# Editing an antibody Fv against a DUF6906 protein

The target was the DUF6906 domain-containing protein from Bacillus infantis.

Target sequence: MSEEKKKRNKSEFPRWIELTYYDEKTGGILKYTGSAGDPNALFNLFDRLNLRKADVVQIFSNEHLIGEEEKNKLFDWVDKKRREKAEQMKNGKSPSRKQKEALQQANLDPAKHLIVKNLTKELHVINIETQRVAVIPA

Starting Fv, numbered sequentially along its heavy (H:) and light (L:) chains: VH: EVQLVESGGGLVQPGGSLRLSCAASGFTFSSYRMHWVRQAPGKGLEWVGAIKPDDGTTNYADSVKGRFTISADTSKNTAYLQMNSLRAEDTAVYYCARITKGGIARRFDYWGQGTLVTVSS VL: DIQMTQSPSSLSASVGDRVTITCRASQVIYKALAWYQQKPGKAPKLLIYAADKLESGVPSRFSGSGSGTDFTLTISSLQPEDFATYYCQQAYSPLRTFGQGTKVEIK

The two are predicted to dock like this:
């Protein structure tokens, strides 16, 4: 059955993540293992752990060691997402009646979400309590 | 400029107590973990303990646990080392040091000049 | 506790010599290691951090290498001001530990 296992590249989702990192609360190095099903899950993981590039000792993604150049690109992306999230929290708008219905149909609480993009076929929303971003049908 | 100045060292009898101070200036004191490191005459460096000033979290070496207490007063930018039940083997120069932030880049980038504690009859 | 073992405990060398000091950790500490220089009556001075990164203002004749458990400090051409005691220190655990030191003396 192991012969059926397909090789995944280091950027393919779902991604198995092994982190060795500095933890500010303990003042020491910790390890985390787990998976991210999509790019938002990956960002939420790094954001939840309050990780900065300088805190990371090493990362494995799908069993591949992430080199310095790729780590730089990854944290440039994380920093961009952090800035976007901060702007979305500051500038997000209360949902309209129609947008509340779209949120409810996606099993999201309209009272806990702001609208950050209103596009023809989709809404981008942010949860004000968790600060997580989702894309739902308009 | 970053400065760390230790004070409070001196001669004390075994079983006695002494309180050291580490006055900090030139940086945001509450943002950095502060450490105590000692050096017995003619010997190497020995880590004593640390404090995170913003929440008071401390760590201690086994050799001083239960006898030494590290505290900080962020309003005075000062860390303290309270030493109780002192023993002859506690005789040393005591340094305070600031540790930098950032994962494996952590290092003691600034040290005080040290203060001598002598525990002797 | 993570024990740090330095070798040698002391060495004698001449100005211009290449000097190598080793440090071994009792467990994997990745690159969480720093090197310090100490002269008599003075506080330690940081030389190398993260195993191989040179601190600002430290001469380029100092270099560090290693990862995992085995680490090396190298002085490529020893100068008169380099006669001192050198310490490694692990930065992996919140409970810091130092090596026992290596004294570098004039031959």
């Amino acid at each position: 059955m192991s012969e059926e296992k397909k090789k995944r590249n280091k950027s393919e989702f779902p991604r198995w993540i092994e982190l060795t990192y500095y933890d500010e609360k303990t003042g020491g190095i910790l390890k985390y293992t787990g998976s991210a099903g999509d790019p938002n899950a990956l960002f939420n993981l790094f954001d939840r752990l309050n990780l900065r590039k300088a805190d990371v000792v090493q990362i494995f993604s799908n069993e591949h060691l992430i080199g310095e150049e790729e780590k730089n690109k990854l944290f440039d992306w994380v920093d961009k997402k952090r800035r976007e999230k901060a702007e979305q929290m500051k500038n997000g708008k209360s949902p309209s009646r129609k947008q509340k219905e779209a949120l409810q149909q996606a099993n999201l609480d309209p009272a806990k979400h702001l609208i950050v993009k209103n596009l023809t076929k989709e809404l981008h929303v942010i949860n004000i309590e968790t600060q997580r971003v989702a894309v739902i049908p308009a | 400029e970053v400065q760390l100045v230790e004070s409070g060292g001196g001669l004390v009898q075994p079983g006695g107590s002494l309180r050291l101070s580490c006055a900090a200036s030139g940086f945001t004191f509450s943002s950095y973990r502060m450490h105590w490191v000692r050096q017995a005459p003619g010997k190497g460096l020995e880590w004593v303990g640390a404090i995170k000033p913003d929440d008071g979290t401390t760590n201690y070496a086994d050799s001083v646990k239960g006898r030494f207490t590290i505290s900080a007063d962020t309003s005075k930018n000062t860390a303290y080392l309270q030493m109780n039940s002192l023993r002859a083997e506690d005789t040393a120069v005591y340094y305070c040091a600031r540790i930098t932030k950032g994962g494996i880049a952590r290092r003691f980038d600034y040290w005080g000049q040290g203060t001598l504690v002598t525990v002797s009859s | 506790d993570i024990q740090m073992t330095q070798s040698p405990s002391s060495l004698s060398a001449s100005v211009g010599d290449r000097v190598t000091i080793t440090c071994r950790a009792s467990q994997v500490i990745y690159k969480a290691l720093a090197w310090y220089q100490q002269k008599p009556g003075k506080a330690p001075k940081l030389l190398i951090y993260a195993a191989d990164k040179l601190e600002s203002g430290v001469p380029s004749r100092f270099s560090g290498s290693g990862s995992g458990t085995d680490f090396t400090l190298t002085i490529s051409s020893l100068q008169p001001e380099d006669f001192a005691t050198y310490y490694c220190q692990q930065a992996y655990s919140p409970l810091r530990t130092f090596g026992q030191g290596t004294k570098v003396e004039i031959k």

Every structure and outcome here was predicted, and none was measured.

## H:Arg106 to Met

After the edit of H:Arg106 to Met, predicted affinity was about the same. Both side chains lay against target Tyr22 from CDR-H3, suggesting that methionine could stand in for the hydrocarbon portion of arginine. The starting Fv remained the working design.

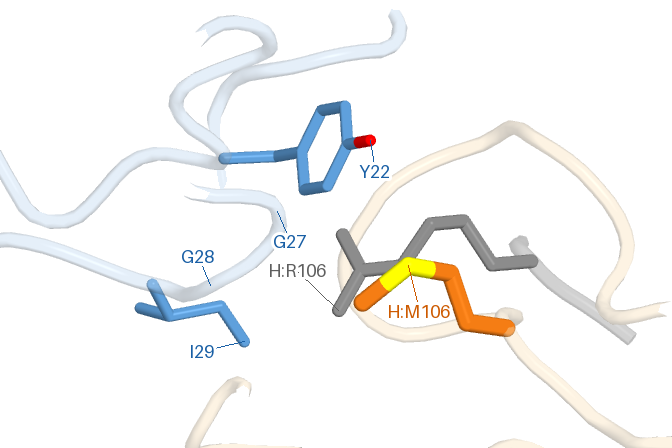
H:Arg106 (gray) to Met (orange), with target Tyr22, Gly27, Gly28 and Ile29 in blue. Each close-up shows one of several predicted models, with close polar atoms joined by dashes; the discussion ignores those that don't recur across predictions.

## L:Ser93 to Leu

Changing L:Ser93 to Leu was expected to weaken binding. This CDR-L3 serine had no consistent target contact, and the mutant could not be placed reliably. A larger side chain may have disturbed its neighbours L:Tyr92 and L:Pro94, which together held target residues Thr26 through Ile29. Serine stayed.

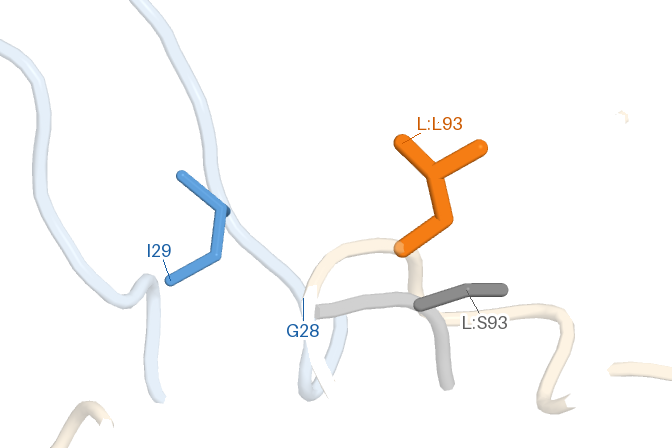
L:Ser93 to Leu, with target Gly28 and Ile29.

## H:Ile104 to Thr

Relative to the working design, H:Ile104 to Thr weakened the modelled association. The CDR-H3 isoleucine had rested against Val57 on a target strand. Threonine is also branched but is smaller and polar, so it probably suited that nonpolar partner less well, although no dependable pose showed this. Isoleucine was retained.

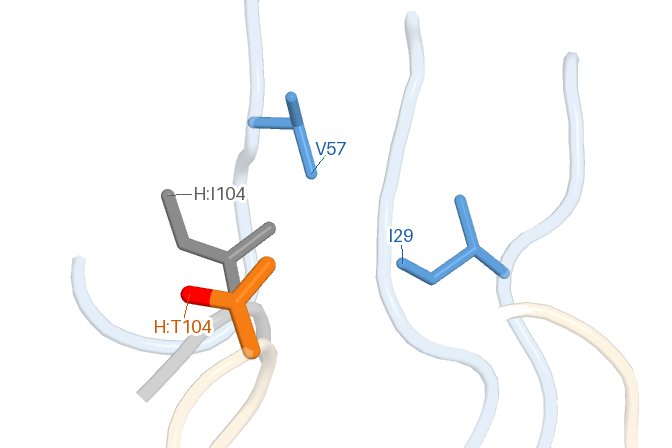
H:Ile104 to Thr, with target Ile29 and Val57.

## H:Pro53 to Val

For the H:Pro53 to Val mutant, computed binding was stronger than that of the working design. Neither residue at this CDR-H2 position made steady contact with the target, so contacts did not explain the gain. Removing proline's backbone constraint may have let the loop settle differently. The edit was carried forward.

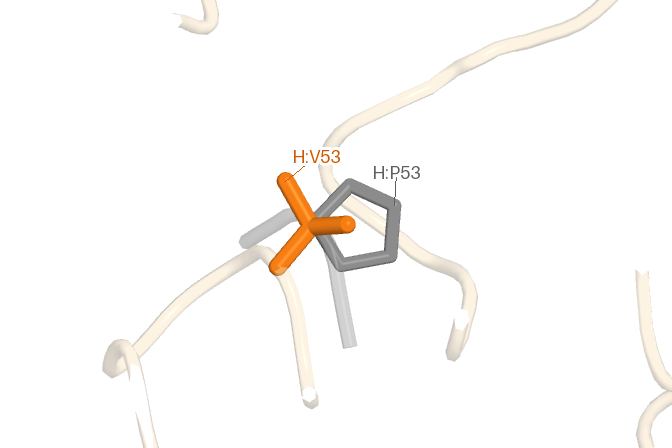
H:Pro53 to Val, with no target residue near enough to draw.

## L:Pro94 to Gly

After L:Pro94 became Gly, predicted affinity was much lower. The proline ring in CDR-L3 had fitted against target Thr26, Gly27 and Gly28, whereas the mutant had no reliable pose. Glycines leave their backbone accessible to a compact ring, and the edit probably sacrificed both this fit and the stiffness of the binder loop. Proline stayed.

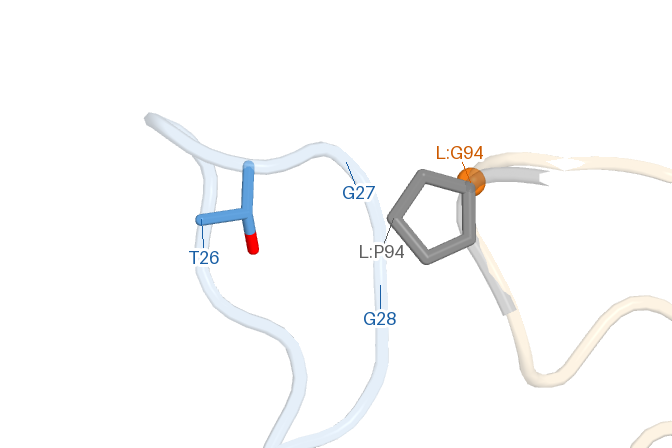
L:Pro94 to Gly, with target Thr26, Gly27 and Gly28.

## H:Ile99 to Glu

Changing H:Ile99 to Glu was expected to improve binding greatly. Isoleucine at this CDR-H3 position had no stable target contact, and glutamate only grazed target Tyr22. Further along the loop, H:Ile104 gained contact with target Asp55. So little direct contact suggested an indirect benefit, perhaps through the shape of the loop. This mutant became the working design.

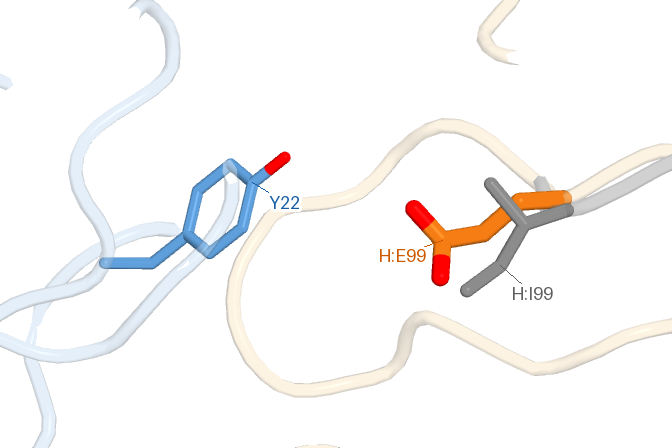
H:Ile99 to Glu, with target Tyr22.

## H:Gly103 to Leu

Compared with the working design, H:Gly103 to Leu greatly weakened the predicted association. The CDR-H3 glycine had brushed target Tyr22, Ala54 and Asp55, and with leucine the complex could not be modelled confidently. There may have been no room for a large side chain, or the loop may have needed backbone angles that favor glycine. The edit was dropped.

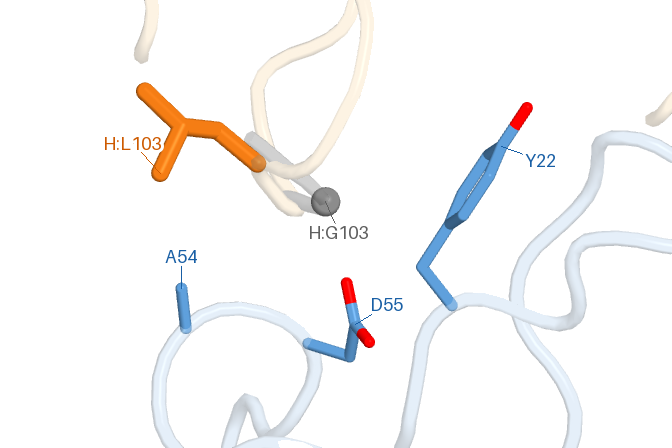
H:Gly103 to Leu, with target Tyr22, Ala54 and Asp55.

## L:Ser93 to Lys

The L:Ser93 to Lys mutant had weaker computed binding than the working design. Serine by now lightly touched target Gly27 and Gly28, and lysine did the same, leaving the loss unexplained by contacts. Since both leucine and lysine fared worse, CDR-L3 seemed to prefer a small residue here. Serine was kept.

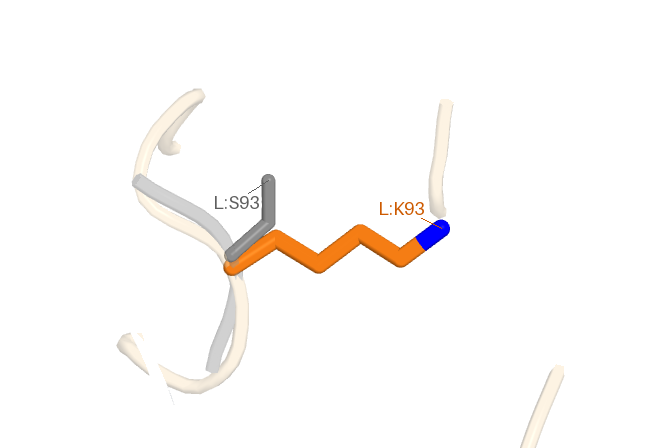
L:Ser93 to Lys, with no target residue near enough to draw.

## L:Arg96 to Met

After the edit of L:Arg96 to Met, modelled affinity was lower. This CDR-L3 arginine had donated a hydrogen bond to the backbone of target Gly27. Methionine's side chain cannot do so, and it made no lasting contact. H:Ile104 also lost its backbone hydrogen bond to target Ala54 and its contacts with target Asp55 and Val56, suggesting that the arginine helped seat the wider interface. Arginine stayed.

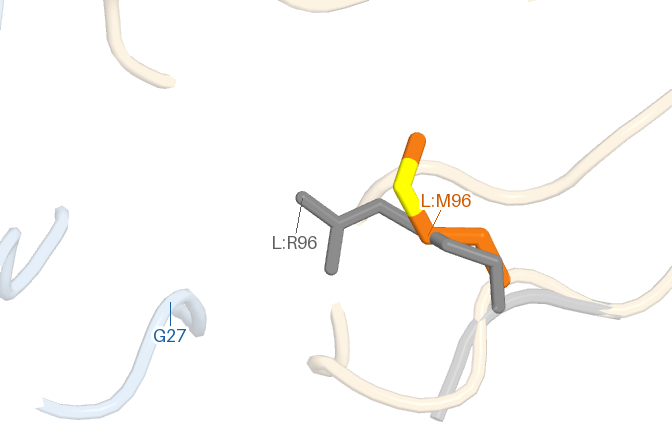
L:Arg96 to Met, with target Gly27.

## L:Tyr30 to Lys

Changing L:Tyr30 to Lys was expected to weaken binding sharply. The CDR-L1 tyrosine had covered target Thr20 and Val57 and formed a hydrogen bond with target Lys31. Lysine only skimmed target Thr20, Val57 and Gln58, and a flexible, charged chain was probably a poor substitute for a ring on these strands.

Elsewhere, H:Ile104 lost its hold on target Ala54, Asp55 and Val56. A new salt bridge between H:Asp55 and target Lys25 did not compensate, and the edit was discarded.

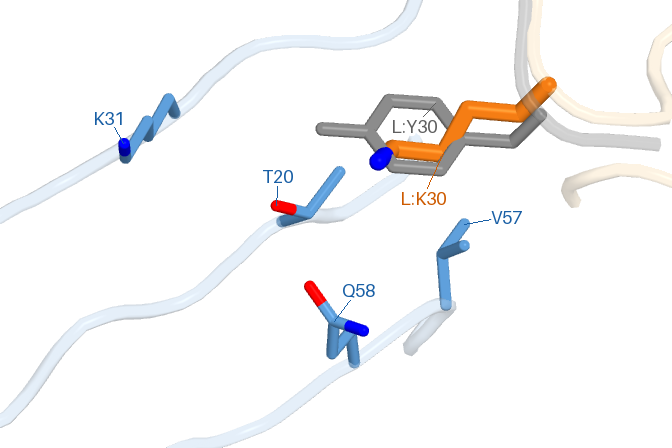
L:Tyr30 to Lys, with target Thr20, Lys31, Val57 and Gln58.

## H:Ile104 to Lys

Relative to the working design, H:Ile104 to Lys greatly weakened the computed association. The backbone hydrogen bond with target Ala54 survived, but isoleucine's packing against target Asp55, Val56 and Val57 was lost, and the new positive charge lay near target Lys71.

Lysine did form a hydrogen bond to the backbone of target Val56, and the H:Gly103 backbone gained one to target Asp55. Lost packing and charge repulsion apparently outweighed these additions, and isoleucine stayed.

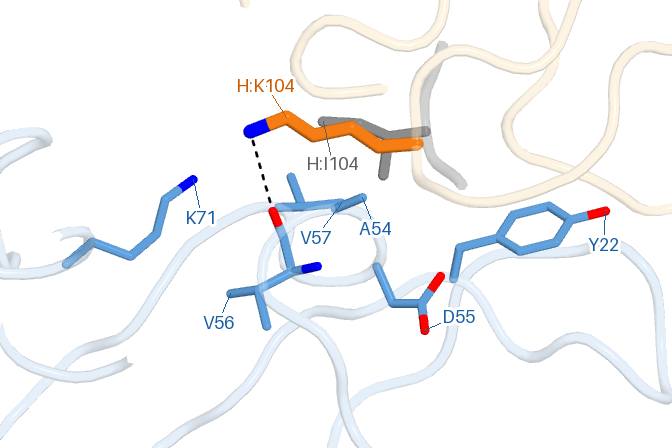
H:Ile104 to Lys, with target Tyr22, Ala54, Asp55, Val56, Val57 and Lys71.

## H:Thr57 to Gln

For the H:Thr57 to Gln mutant, predicted binding was roughly on par with that of the working design. The CDR-H2 threonine had made glancing contact with target Lys25, and glutamine extended this to target Thr26. Such light contact with a target loop probably contributed little either way. Threonine was retained.

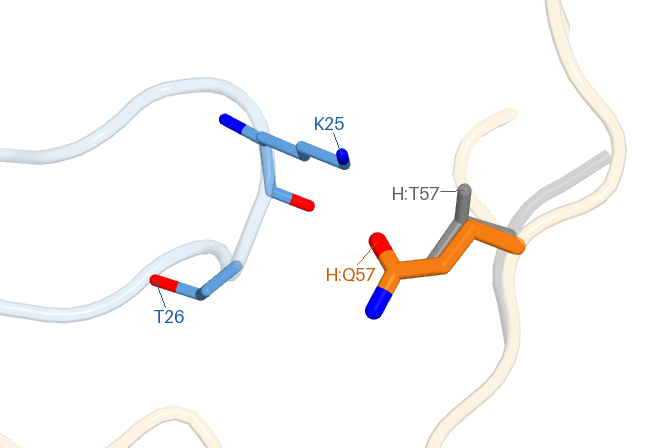
H:Thr57 to Gln, with target Lys25 and Thr26.

## L:Ala32 to Leu

After L:Ala32 became Leu, predicted affinity was higher. The CDR-L1 alanine had scarcely reached target Ile29, whereas leucine sat firmly against it. The longer nonpolar side chain probably filled spare room beside this hydrophobic strand residue, which L:Tyr92 also contacted. The edit joined the working design.

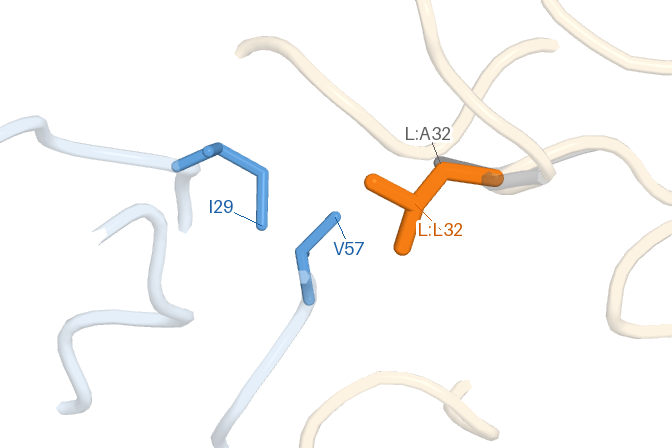
L:Ala32 to Leu, with the old binder overlaid on the new pose beside target Ile29 and Val57.

## H:Ile104 to Leu

Changing H:Ile104 to Leu was expected to weaken binding. Leucine kept the backbone hydrogen bond with target Ala54 and the packing against target Asp55 and Val56. It even added target Val57, while H:Lys52 gained contact with target Lys25, so contacts did not account for the loss. Together with the threonine and lysine mutants, this suggested a need for isoleucine's particular shape as well as its nonpolar character. The edit was dropped.

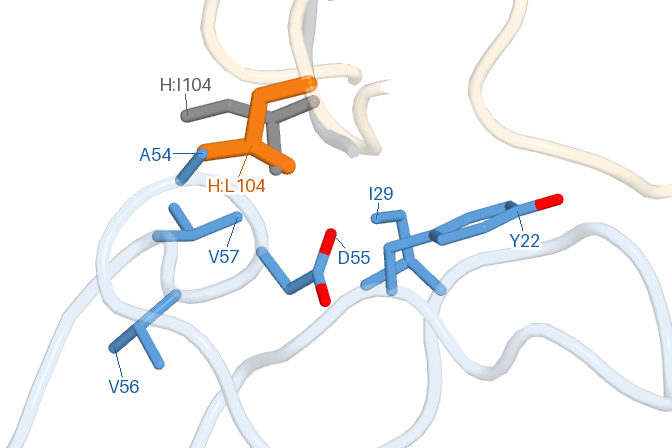
H:Ile104 to Leu, with target Tyr22, Ile29 and Ala54 through Val57.

## L:Tyr30 to Ile

Compared with the working design, L:Tyr30 to Ile greatly weakened the modelled association. Tyrosine had spanned target Thr20 and Val57, but isoleucine reached only the valine. With both a charged and a nonpolar replacement faring much worse, the broad aromatic side chain seemed to be what mattered. Tyrosine stayed.

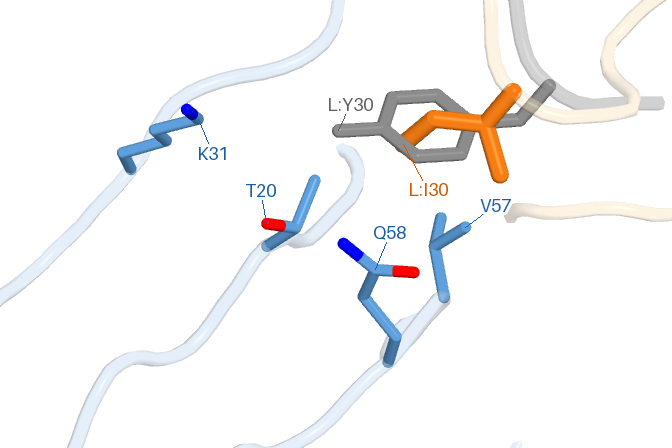
L:Tyr30 to Ile, with target Thr20, Lys31, Val57 and Gln58.

## H:Gly102 to His

The H:Gly102 to His mutant had weaker predicted binding than the working design. Glycine had just reached target Arg52 and Ala54, while histidine, despite its size, found no steady partner. As at H:Gly103, this part of CDR-H3 may have relied on glycine's compactness or flexibility. The edit was not kept.

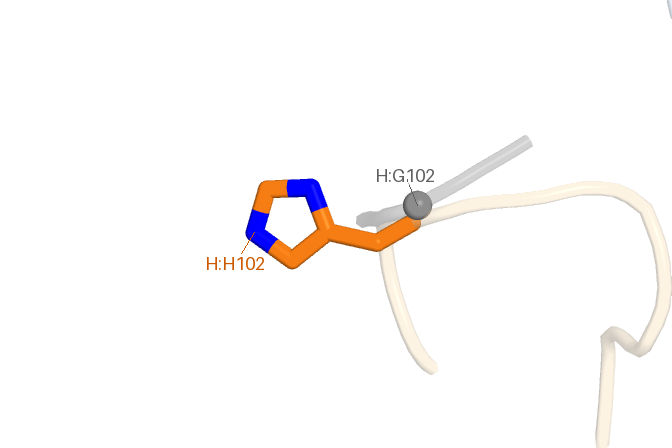
H:Gly102 to His, with no target residue near enough to draw.

## The final design

The best design combined H:Pro53 to Val, H:Ile99 to Glu and L:Ala32 to Leu. Its predicted binding was far better than that of the starting Fv, and its interface was modelled with moderate confidence.

Final sequence: VH: EVQLVESGGGLVQPGGSLRLSCAASGFTFSSYRMHWVRQAPGKGLEWVGAIKVDDGTTNYADSVKGRFTISADTSKNTAYLQMNSLRAEDTAVYYCARETKGGIARRFDYWGQGTLVTVSS VL: DIQMTQSPSSLSASVGDRVTITCRASQVIYKLLAWYQQKPGKAPKLLIYAADKLESGVPSRFSGSGSGTDFTLTISSLQPEDFATYYCQQAYSPLRTFGQGTKVEIK

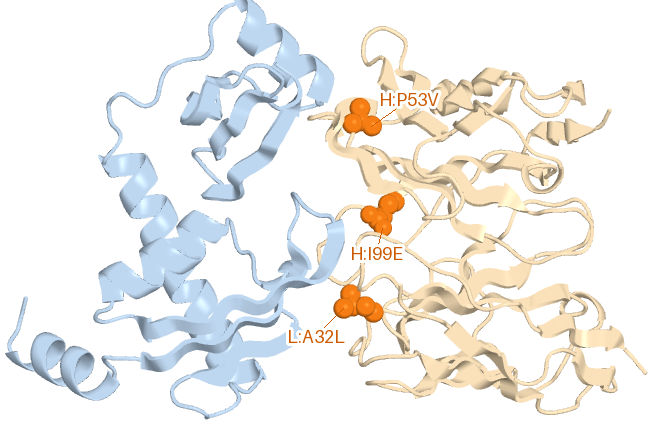
The final complex, with the target pale blue, the binder pale orange and the side chains that differ from the start as orange spheres.

## What this target wants from a binder

The predictions favored close-fitting side chains against the target's strands. In the light chain, these were aromatic L:Tyr30 across target Thr20 and Val57, nonpolar L:Leu32 against target Ile29, and rigid L:Pro94 along target Thr26 through Gly28. In the heavy chain, H:Ile104 lay against target Asp55 and Val56 and outperformed every replacement tried.

Hydrogen bonds to the target's backbone accompanied this packing: L:Arg96 to Gly27, L:Tyr92 to Ile29, H:Ile104 to Ala54, and H:Arg33 to Glu24 and Lys25. H:Arg33 and L:Tyr92 were never varied. H:Arg106 ended up engaging target Tyr22 and forming a salt bridge with target Glu24, though it lay near the like-charged target Arg52 and methionine had served about as well in the starting Fv. The predictions also favored H:Val53 and especially H:Glu99, despite little or no direct contact.

They disfavored bulky residues at H:Gly102, H:Gly103 and L:Ser93, loss of the rings at L:Tyr30 and L:Pro94, removal of the hydrogen bond donor at L:Arg96, and a positive charge in place of H:Ile104, near target Lys71.